# A helical minibinder against a COQ10 START domain protein

The target is a coenzyme Q-binding protein COQ10 START domain-containing protein from Streptomyces.

Target sequence: MRATLPDAGPDATLETLRDFASFPDHTSVVHEVQVVEDALGTFSSWNVEFRGGLLLWTQRDSIDWASRTVSFEQTEGDFEQFNGSWQVHPEGDATCIEFTAHFDFGMPSLSAVIDPLAQVALRDAIHAVLRGMFGDSLILHELSPVPAGL

Starting binder: NEEIEELEEKIEEDEMAIKILEELISFYDRNDAHKSEEGSKFYRKLQKFLIIAQDILKDYKEKLEELQ

This is the structural model for those sequences.
């Protein structure tokens, strides 16, 4: 998934995206986020509504400032696997946000049923988050979906 | 037109998904398959995705109605 901010700088955009604890303030689909930093790394715990279905998980978070990338990988929770990244880069005078994720719910015999539903639900949740954080100036673009479990 | 046909196809797929999920949930209920730890986890996922599928179907039906 890709979005464009016509009037924002990439560093300010990255600072907003990495402030996970603020996400519940921007959108009602994110119910709760708790961030813990310790010697093993940075972790966040999420309670998020995906099209009426509540999912809870904990993830390890990392930031690569050189590439302006926030990465995450589930360590525990409702997914079997959930990992991805937020990447921010300049595009002319605008800023481009790119979100990618891989997810697996541990239901392989039902993948033809589950995966399309999950892709729609995740896309819609991410759209709600980005719209809440950046408002009406945000331009949303659709990327080709990445199949789960690849 | 193509947009209407695409929505109709998505609605049919979503309705089939709901039927499959409902049948599996009913199977777990009748056979107490949800009482094991592994069965309980799978059962809860089925319930979550039934809710998700129903919400998406409602949205697709509303969009189709707007195009007609």
């Amino acid at each position: 998934m890709r979005a464009t901010l016509p009037d924002a700088g990439p560093d300010a955009t990255l600072e907003t995206l990495r402030d996970f604890a603020s996400f519940p303030d921007h959108t009602s689909v994110v119910h709760e986020v708790q961030v813990v930093e310790d010697a093993l790394g940075t972790f966040s715990s999420w309670n998020v509504e995906f099209r009426g279905g509540l999912l809870l998980w904990t993830q390890r978070d990392s930031i690569d400032w050189a590439s302006r990338t926030v990465s995450f990988e589930q360590t525990e929770g409702d997914f079997e696997q959930f990992n991805g990244s937020w990447q921010v880069h300049p595009e002319g005078d605008a800023t481009c946000i790119e979100f990618t994720a891989h997810f697996d719910f541990g239901m392989p015999s039902l993948s033809a049923v589950i995966d399309p539903l999950a892709q729609v639900a995740l896309r819609d949740a991410i759209h709600a988050v980005l719209r809440g954080m950046f408002g009406d100036s945000l331009i949303l673009h659709e990327l080709s979906p990445v199949p789960a479990g690849l | 037109n193509e947009e209407i046909e695409e929505l109709e196809e998505k609605i049919e797929e979503d309705e089939m998904a709901i039927k499959i999920l409902e049948e599996l949930i009913s199977f777990y209920d009748r056979n107490d398959a949800h009482k094991s730890e592994e069965g309980s986890k799978f059962y809860r996922k089925l319930q979550k995705f039934l809710i998700i599928a129903q919400d998406i179907l409602k949205d697709y039906k509303e969009k189709l109605e707007e195009l007609q």

All structures and effects on binding described here are computed predictions, not laboratory measurements.

## The hydrophobic patch and its borders

The first mutant is I20G+L21E+K45W+F49Y. In its parent, the starting binder, I20 and L21 graze the target helix around V113. Binder K45 hydrogen-bonds to the backbone of target F105 and rests on M107, while binder F49 lies against target F105, I114, L117 and A118. The predicted consequence is much weaker binding. No reliable pose emerges, perhaps because a charge and a hydroxyl suit this nonpolar patch poorly.

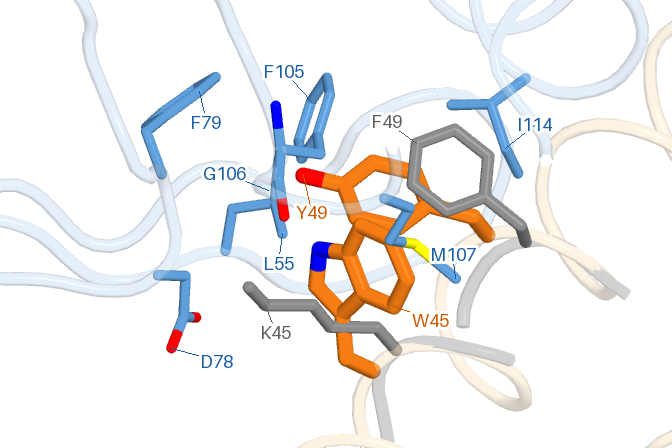
F49Y and K45W overlaid on the parent's pose near target F105, M107 and I114, with old side chains gray, new ones orange and target residues blue. Here and below, any dashes link polar atoms that lie close in one sampled model; the discussion ignores those that don't recur across predictions.

L21Y+I52Q alters binder L21, which brushes target V113, I114 and L117, and binder I52, which covers target G53. What the pair does is sharply reduce predicted binding. The binder cannot be placed with confidence, so a penalty for burying polar groups is only a possible explanation.

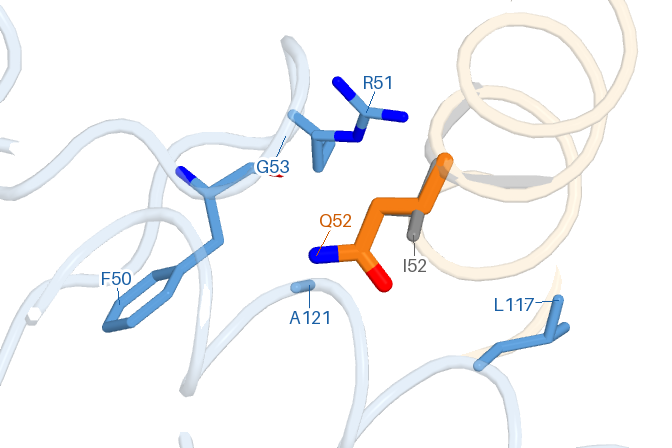
I52Q overlaid on the parent's pose near target F50, R51 and G53.

In K19E+L21F+F42H+D55S, the lightly engaged L21 changes along with K19, which has no lasting contact. Binder F42 originally touches target M107 and L110, and binder D55 forms a salt bridge with target R51. Should the binder carry these mutations, its affinity is expected to hold steady. F21 settles against target V113, I114 and L117, H42 keeps target M107, and S55 hydrogen-bonds to target R51, but binder F49 loses target L117. Gains and losses may cancel, and the parent stays.

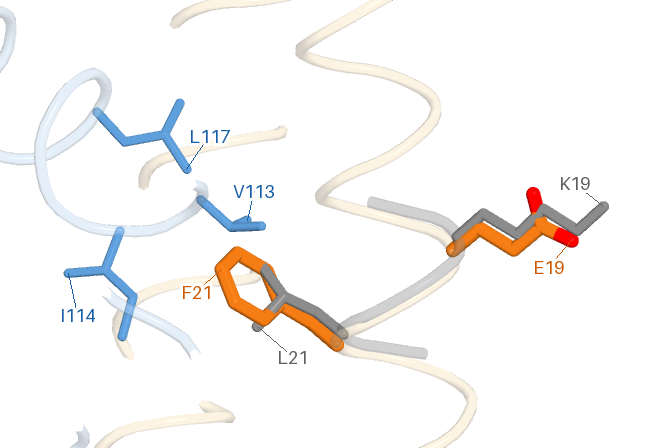
L21F and K19E, with target V113, I114 and L117.

L24D+F42E puts acids in place of binder L24, which touches target L110, and F42, which touches target M107 and L110. Modelled binding comes out about the same. Neither acid finds a steady partner, and the pose shifts: the binder's first helix gains contacts with target S109, L110 and V113, while its F49 and I51 lose some packing. The shift may compensate for the missing side chains, but the mutant is not kept.

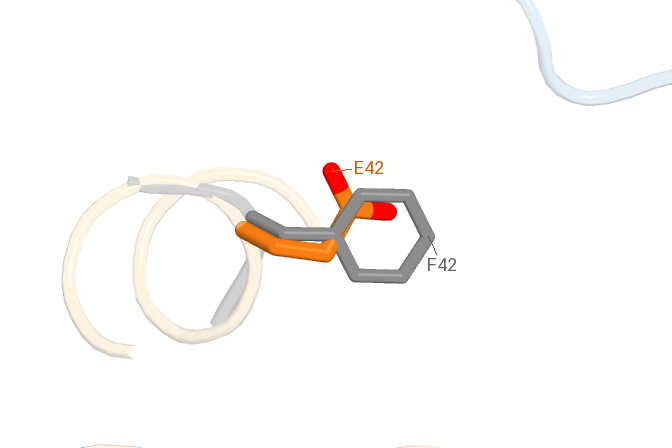
F42E, with the parent overlaid on the new pose and no target residue near enough to draw.

F42I+K48R changes F42 again, together with binder K48, which pairs with target D78 and hydrogen-bonds to the backbone of target L54. This essentially leaves predicted binding as it was. R48 preserves both interactions and reaches target L55, whereas I42 only skims target M107 and binder L46 loses it. Arginine appears to stand in for lysine, and the parent is retained.

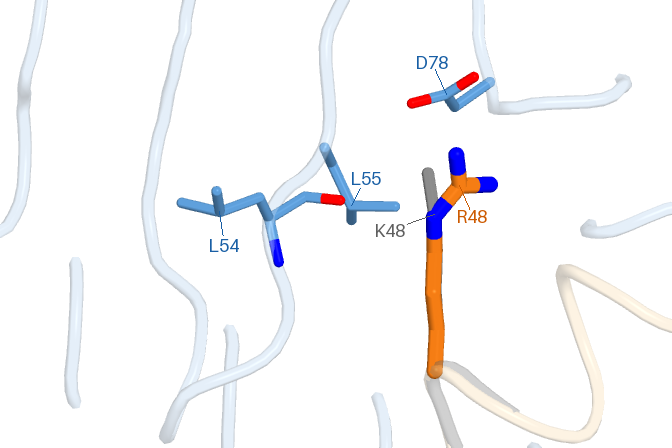
K48R beside target L54, L55 and D78.

A17V+L21A+I52T+I56Q replaces A17 and L21, both in slight contact with target V113 and L117. It also replaces I52, over target G53, and I56, against target R51, L117 and V120. With these mutations, computed affinity falls steeply. No dependable pose remains, plausibly because packing isoleucines have become polar, although no single mutation can be blamed.

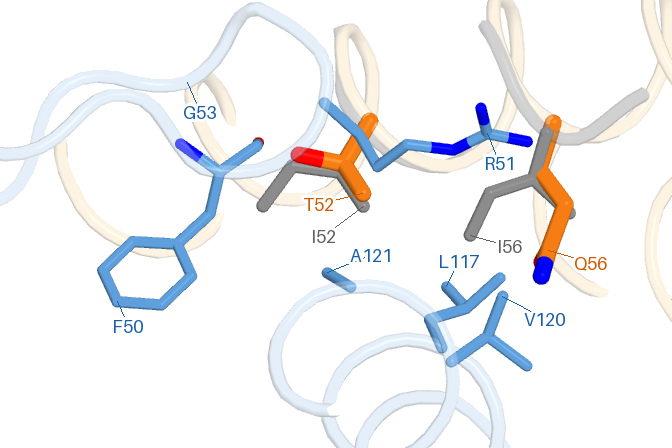
I52T and I56Q overlaid on the parent's pose near target R51, G53, L117 and V120.

## The loop and strand around target G53

K48T removes the lysine that links the binder to target D78 and the L54 backbone. The predicted result is that binding improves. T48 sits against target G53, and binder R44 takes over the salt bridge to target D78. A short side chain probably fits closely over the glycine while its neighbour a helical turn away supplies the charge. This mutant becomes the parent.

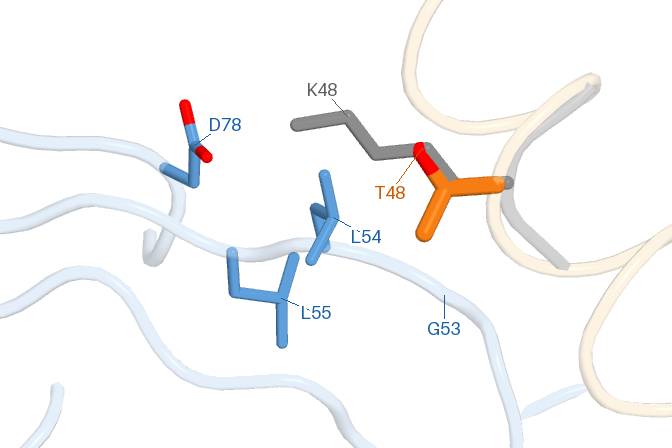
K48T with target G53, L54, L55 and D78.

I52V trims a carbon from another binder residue lying on target G53. What it does, in the prediction, is leave binding about level. V52 makes only glancing contact with target F50, R51, G53, L117 and A121. A smaller side chain that remains branched and nonpolar seems tolerable, but the parent keeps isoleucine.

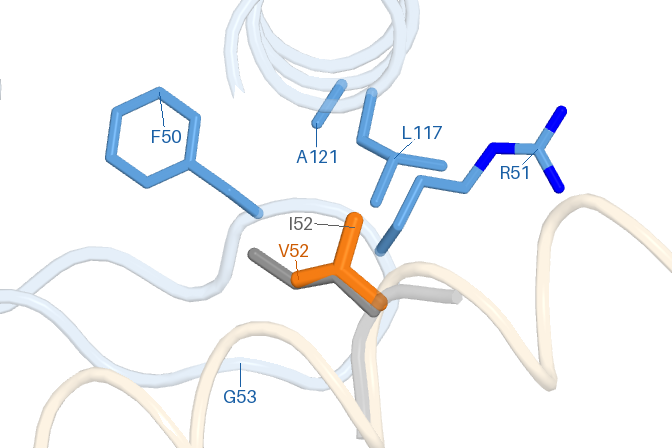
I52V among target F50, R51, G53, L117 and A121.

L24Q+I52L+D55E+D59E alters L24 on target L110, I52 on target G53, and the binder aspartates paired with target R51. Should the binder carry this set, its predicted affinity drops far below the parent's. Q24 keeps its contact, but L52 leaves target G53 for R51, L117 and A121. E55 loses its salt bridge, and E59 keeps its own while approaching the like charge of target D124. Conservative substitutions may thus spoil both shape and charge placement.

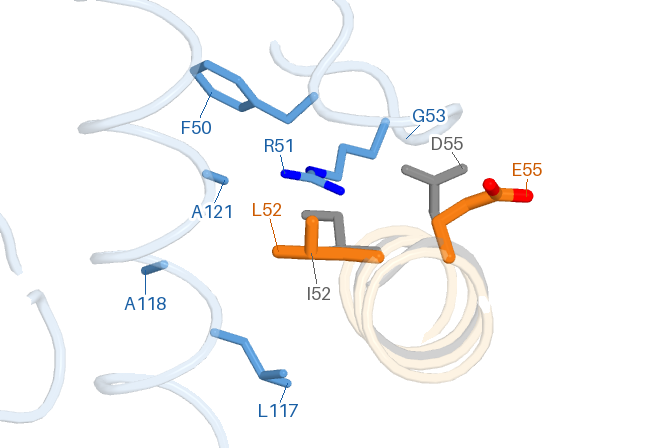
I52L and D55E with target R51, G53, L117 and A121.

## The loops bearing target M107 and D78

F42L+K45F+L46Y+I56L changes F42, K45 and L46, all on target M107, and I56, on target R51, L117 and V120. The computed outcome is that binding holds. L42 and L56 keep the old partners, Y46 adds target L110, and F45 trades the hydrogen bond to target F105 for packing against F105 and I114. These positions apparently accept several hydrophobic shapes, though none of the mutations is adopted.

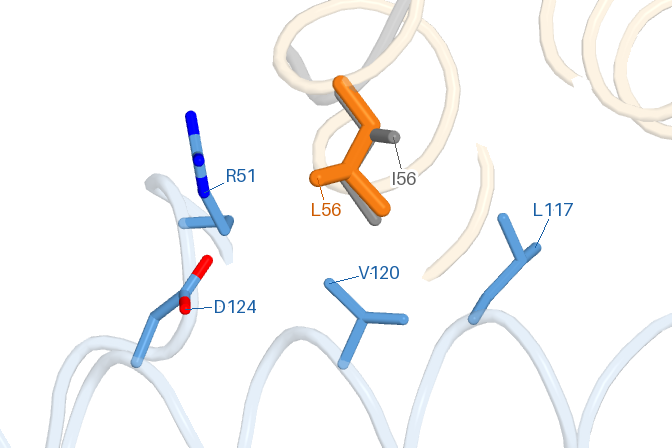
I56L with target R51, L117, V120 and D124.

K45L+K63Y replaces the binder lysine that touches target M107 and the F105 backbone, along with K63, which has no regular partner. The pair boosts predicted binding and is carried forward. L45 nestles against target F105 and M107, and Y63 reaches target V146. Binder K41 also meets target D78, while binder L46 leaves target M107. Added nonpolar contact is a likely reason, but either mutation could be responsible.

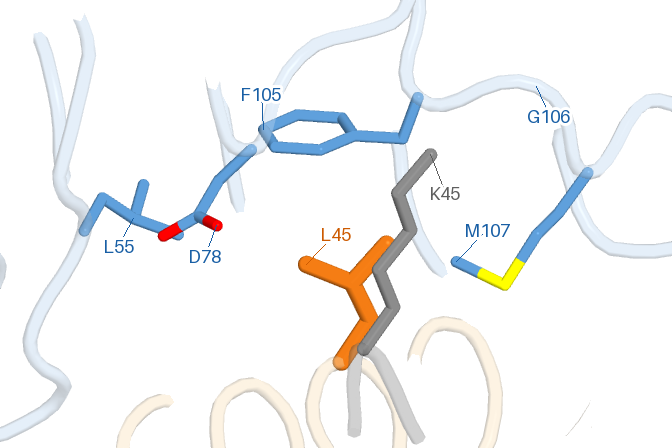
K45L near target D78, F105 and M107.

L21F+S26V+F42E+R44K involves L21, loosely against the target helix, and S26, which lacks a steady contact. Binder F42 rests on target M107, and binder R44 pairs with target D78. With this set in place, affinity is expected to rise, and the mutant becomes the parent. F21 packs more fully against target V113, I114 and L117, E42 and K44 keep the old partners, and binder K41 gains a hydrogen bond to the backbone of target F79. The larger ring may help, yet L21F also appears in an earlier neutral mutant, so the credit belongs to the combination.

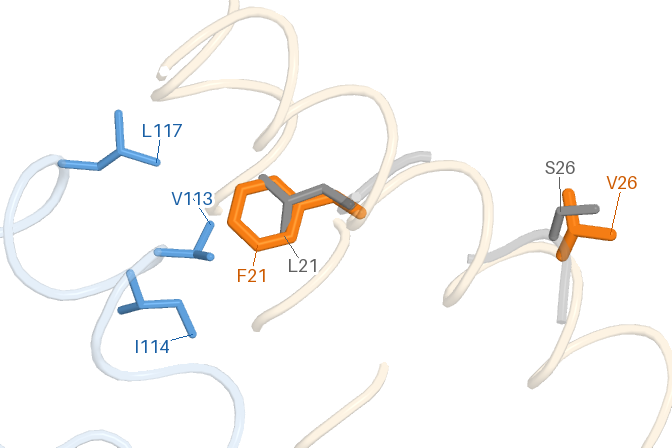
L21F and S26V, with target V113, I114 and L117.

K41R+L46K changes K41, which touches target D78 and hydrogen-bonds to the G77 and F79 backbone, and binder L46, which grazes target L110. The modelled consequence is that binding worsens greatly. R41 switches to the backbone of target D78 and F105 and pairs with target E80, while K46 lies on target M107. The contacts alone do not explain the loss, though a charge beside methionine may be costly.

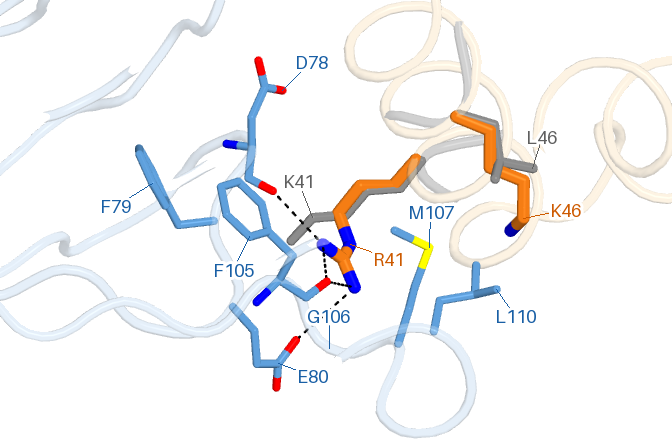
K41R and L46K with target D78, E80, F105, M107 and L110.

## Binder position 52 and its neighbours

I52E+D55Y replaces I52, now against target F50, R51 and G53, and D55, salt-bridged to target R51. What this does is cut predicted binding severely. E52 hydrogen-bonds to the backbone of target R51 and touches A121, while Y55 leans on that arginine without pairing charges. Partly burying an acid while giving up a salt bridge probably accounts for the decline.

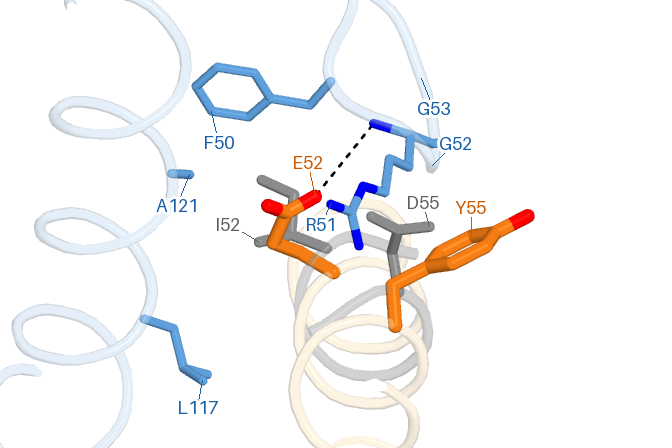
I52E and D55Y with target F50, R51, G53 and A121.

K10D+K41I+F49D+I52F alters K10, which skims target P145, and K41, bonded to the target backbone around D78. It also replaces F49 on the hydrophobic patch and I52 over target G53. Should the binder carry all of these, its computed affinity plunges. No trustworthy pose is found. Aspartate in place of the well-packed F49 ring is a plausible cause, though it is not tested alone.

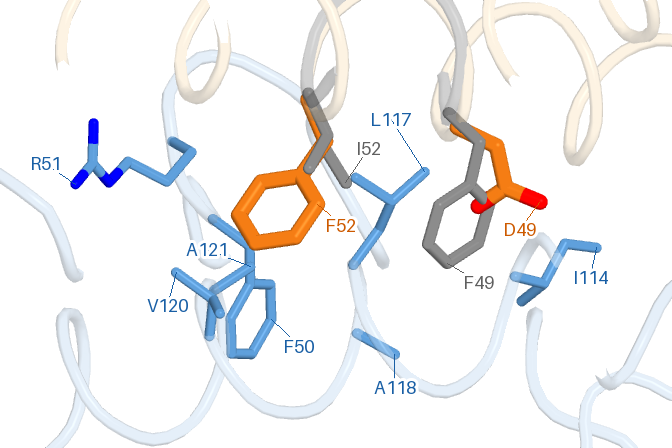
F49D and I52F overlaid on the parent's pose near target F50, I114, L117 and A118.

E42Q+L46I+I52L+A53R changes E42 on target M107, L46 near target L110, I52 over target G53 and A53 against target L117. The predicted effect is far poorer binding. The pose is uncertain, but arginine may be too large for the alanine's space, and I52L also features in an earlier steep loss.

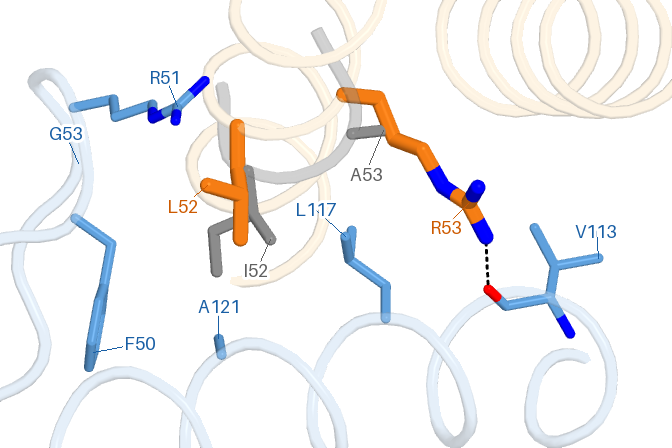
I52L and A53R with target G53, V113, L117 and A121.

## The whole interface

The best design carries L21F+S26V+F42E+R44K+K45L+K48T+K63Y. It is predicted to bind far better than the starting binder, through a confidently modelled interface.

Final binder: NEEIEELEEKIEEDEMAIKIFEELIVFYDRNDAHKSEEGSKEYKLLQTFLIIAQDILKDYKEYLEELQ

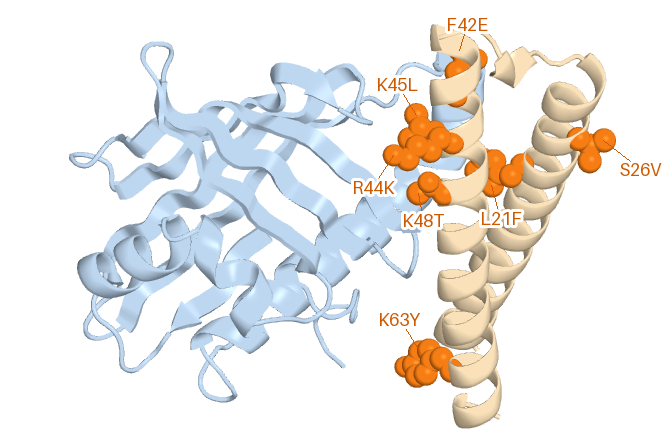
The final complex, with the target pale blue, the binder pale orange and side chains that differ from the start as orange spheres.

The predictions favor a nonpolar centre: binder F21, L45, F49, a small A53 and I56 cover the target surface running from F105 and M107 to V120. Over target G53 they favor a short threonine at binder position 48, the only improvement traced to a single mutation, and isoleucine or valine at 52. At the edges they favor complementary charges, with binder K41 and a basic residue at 44 beside target D78, and binder D55 and D59 beside target R51. Binder position 42 is permissive.

The changes to avoid, all inferred from combined mutations, are polar or differently shaped residues at binder position 52, added polarity at 49 or 56, charge at 21, 46 or 53, and lengthening both acids that face target R51.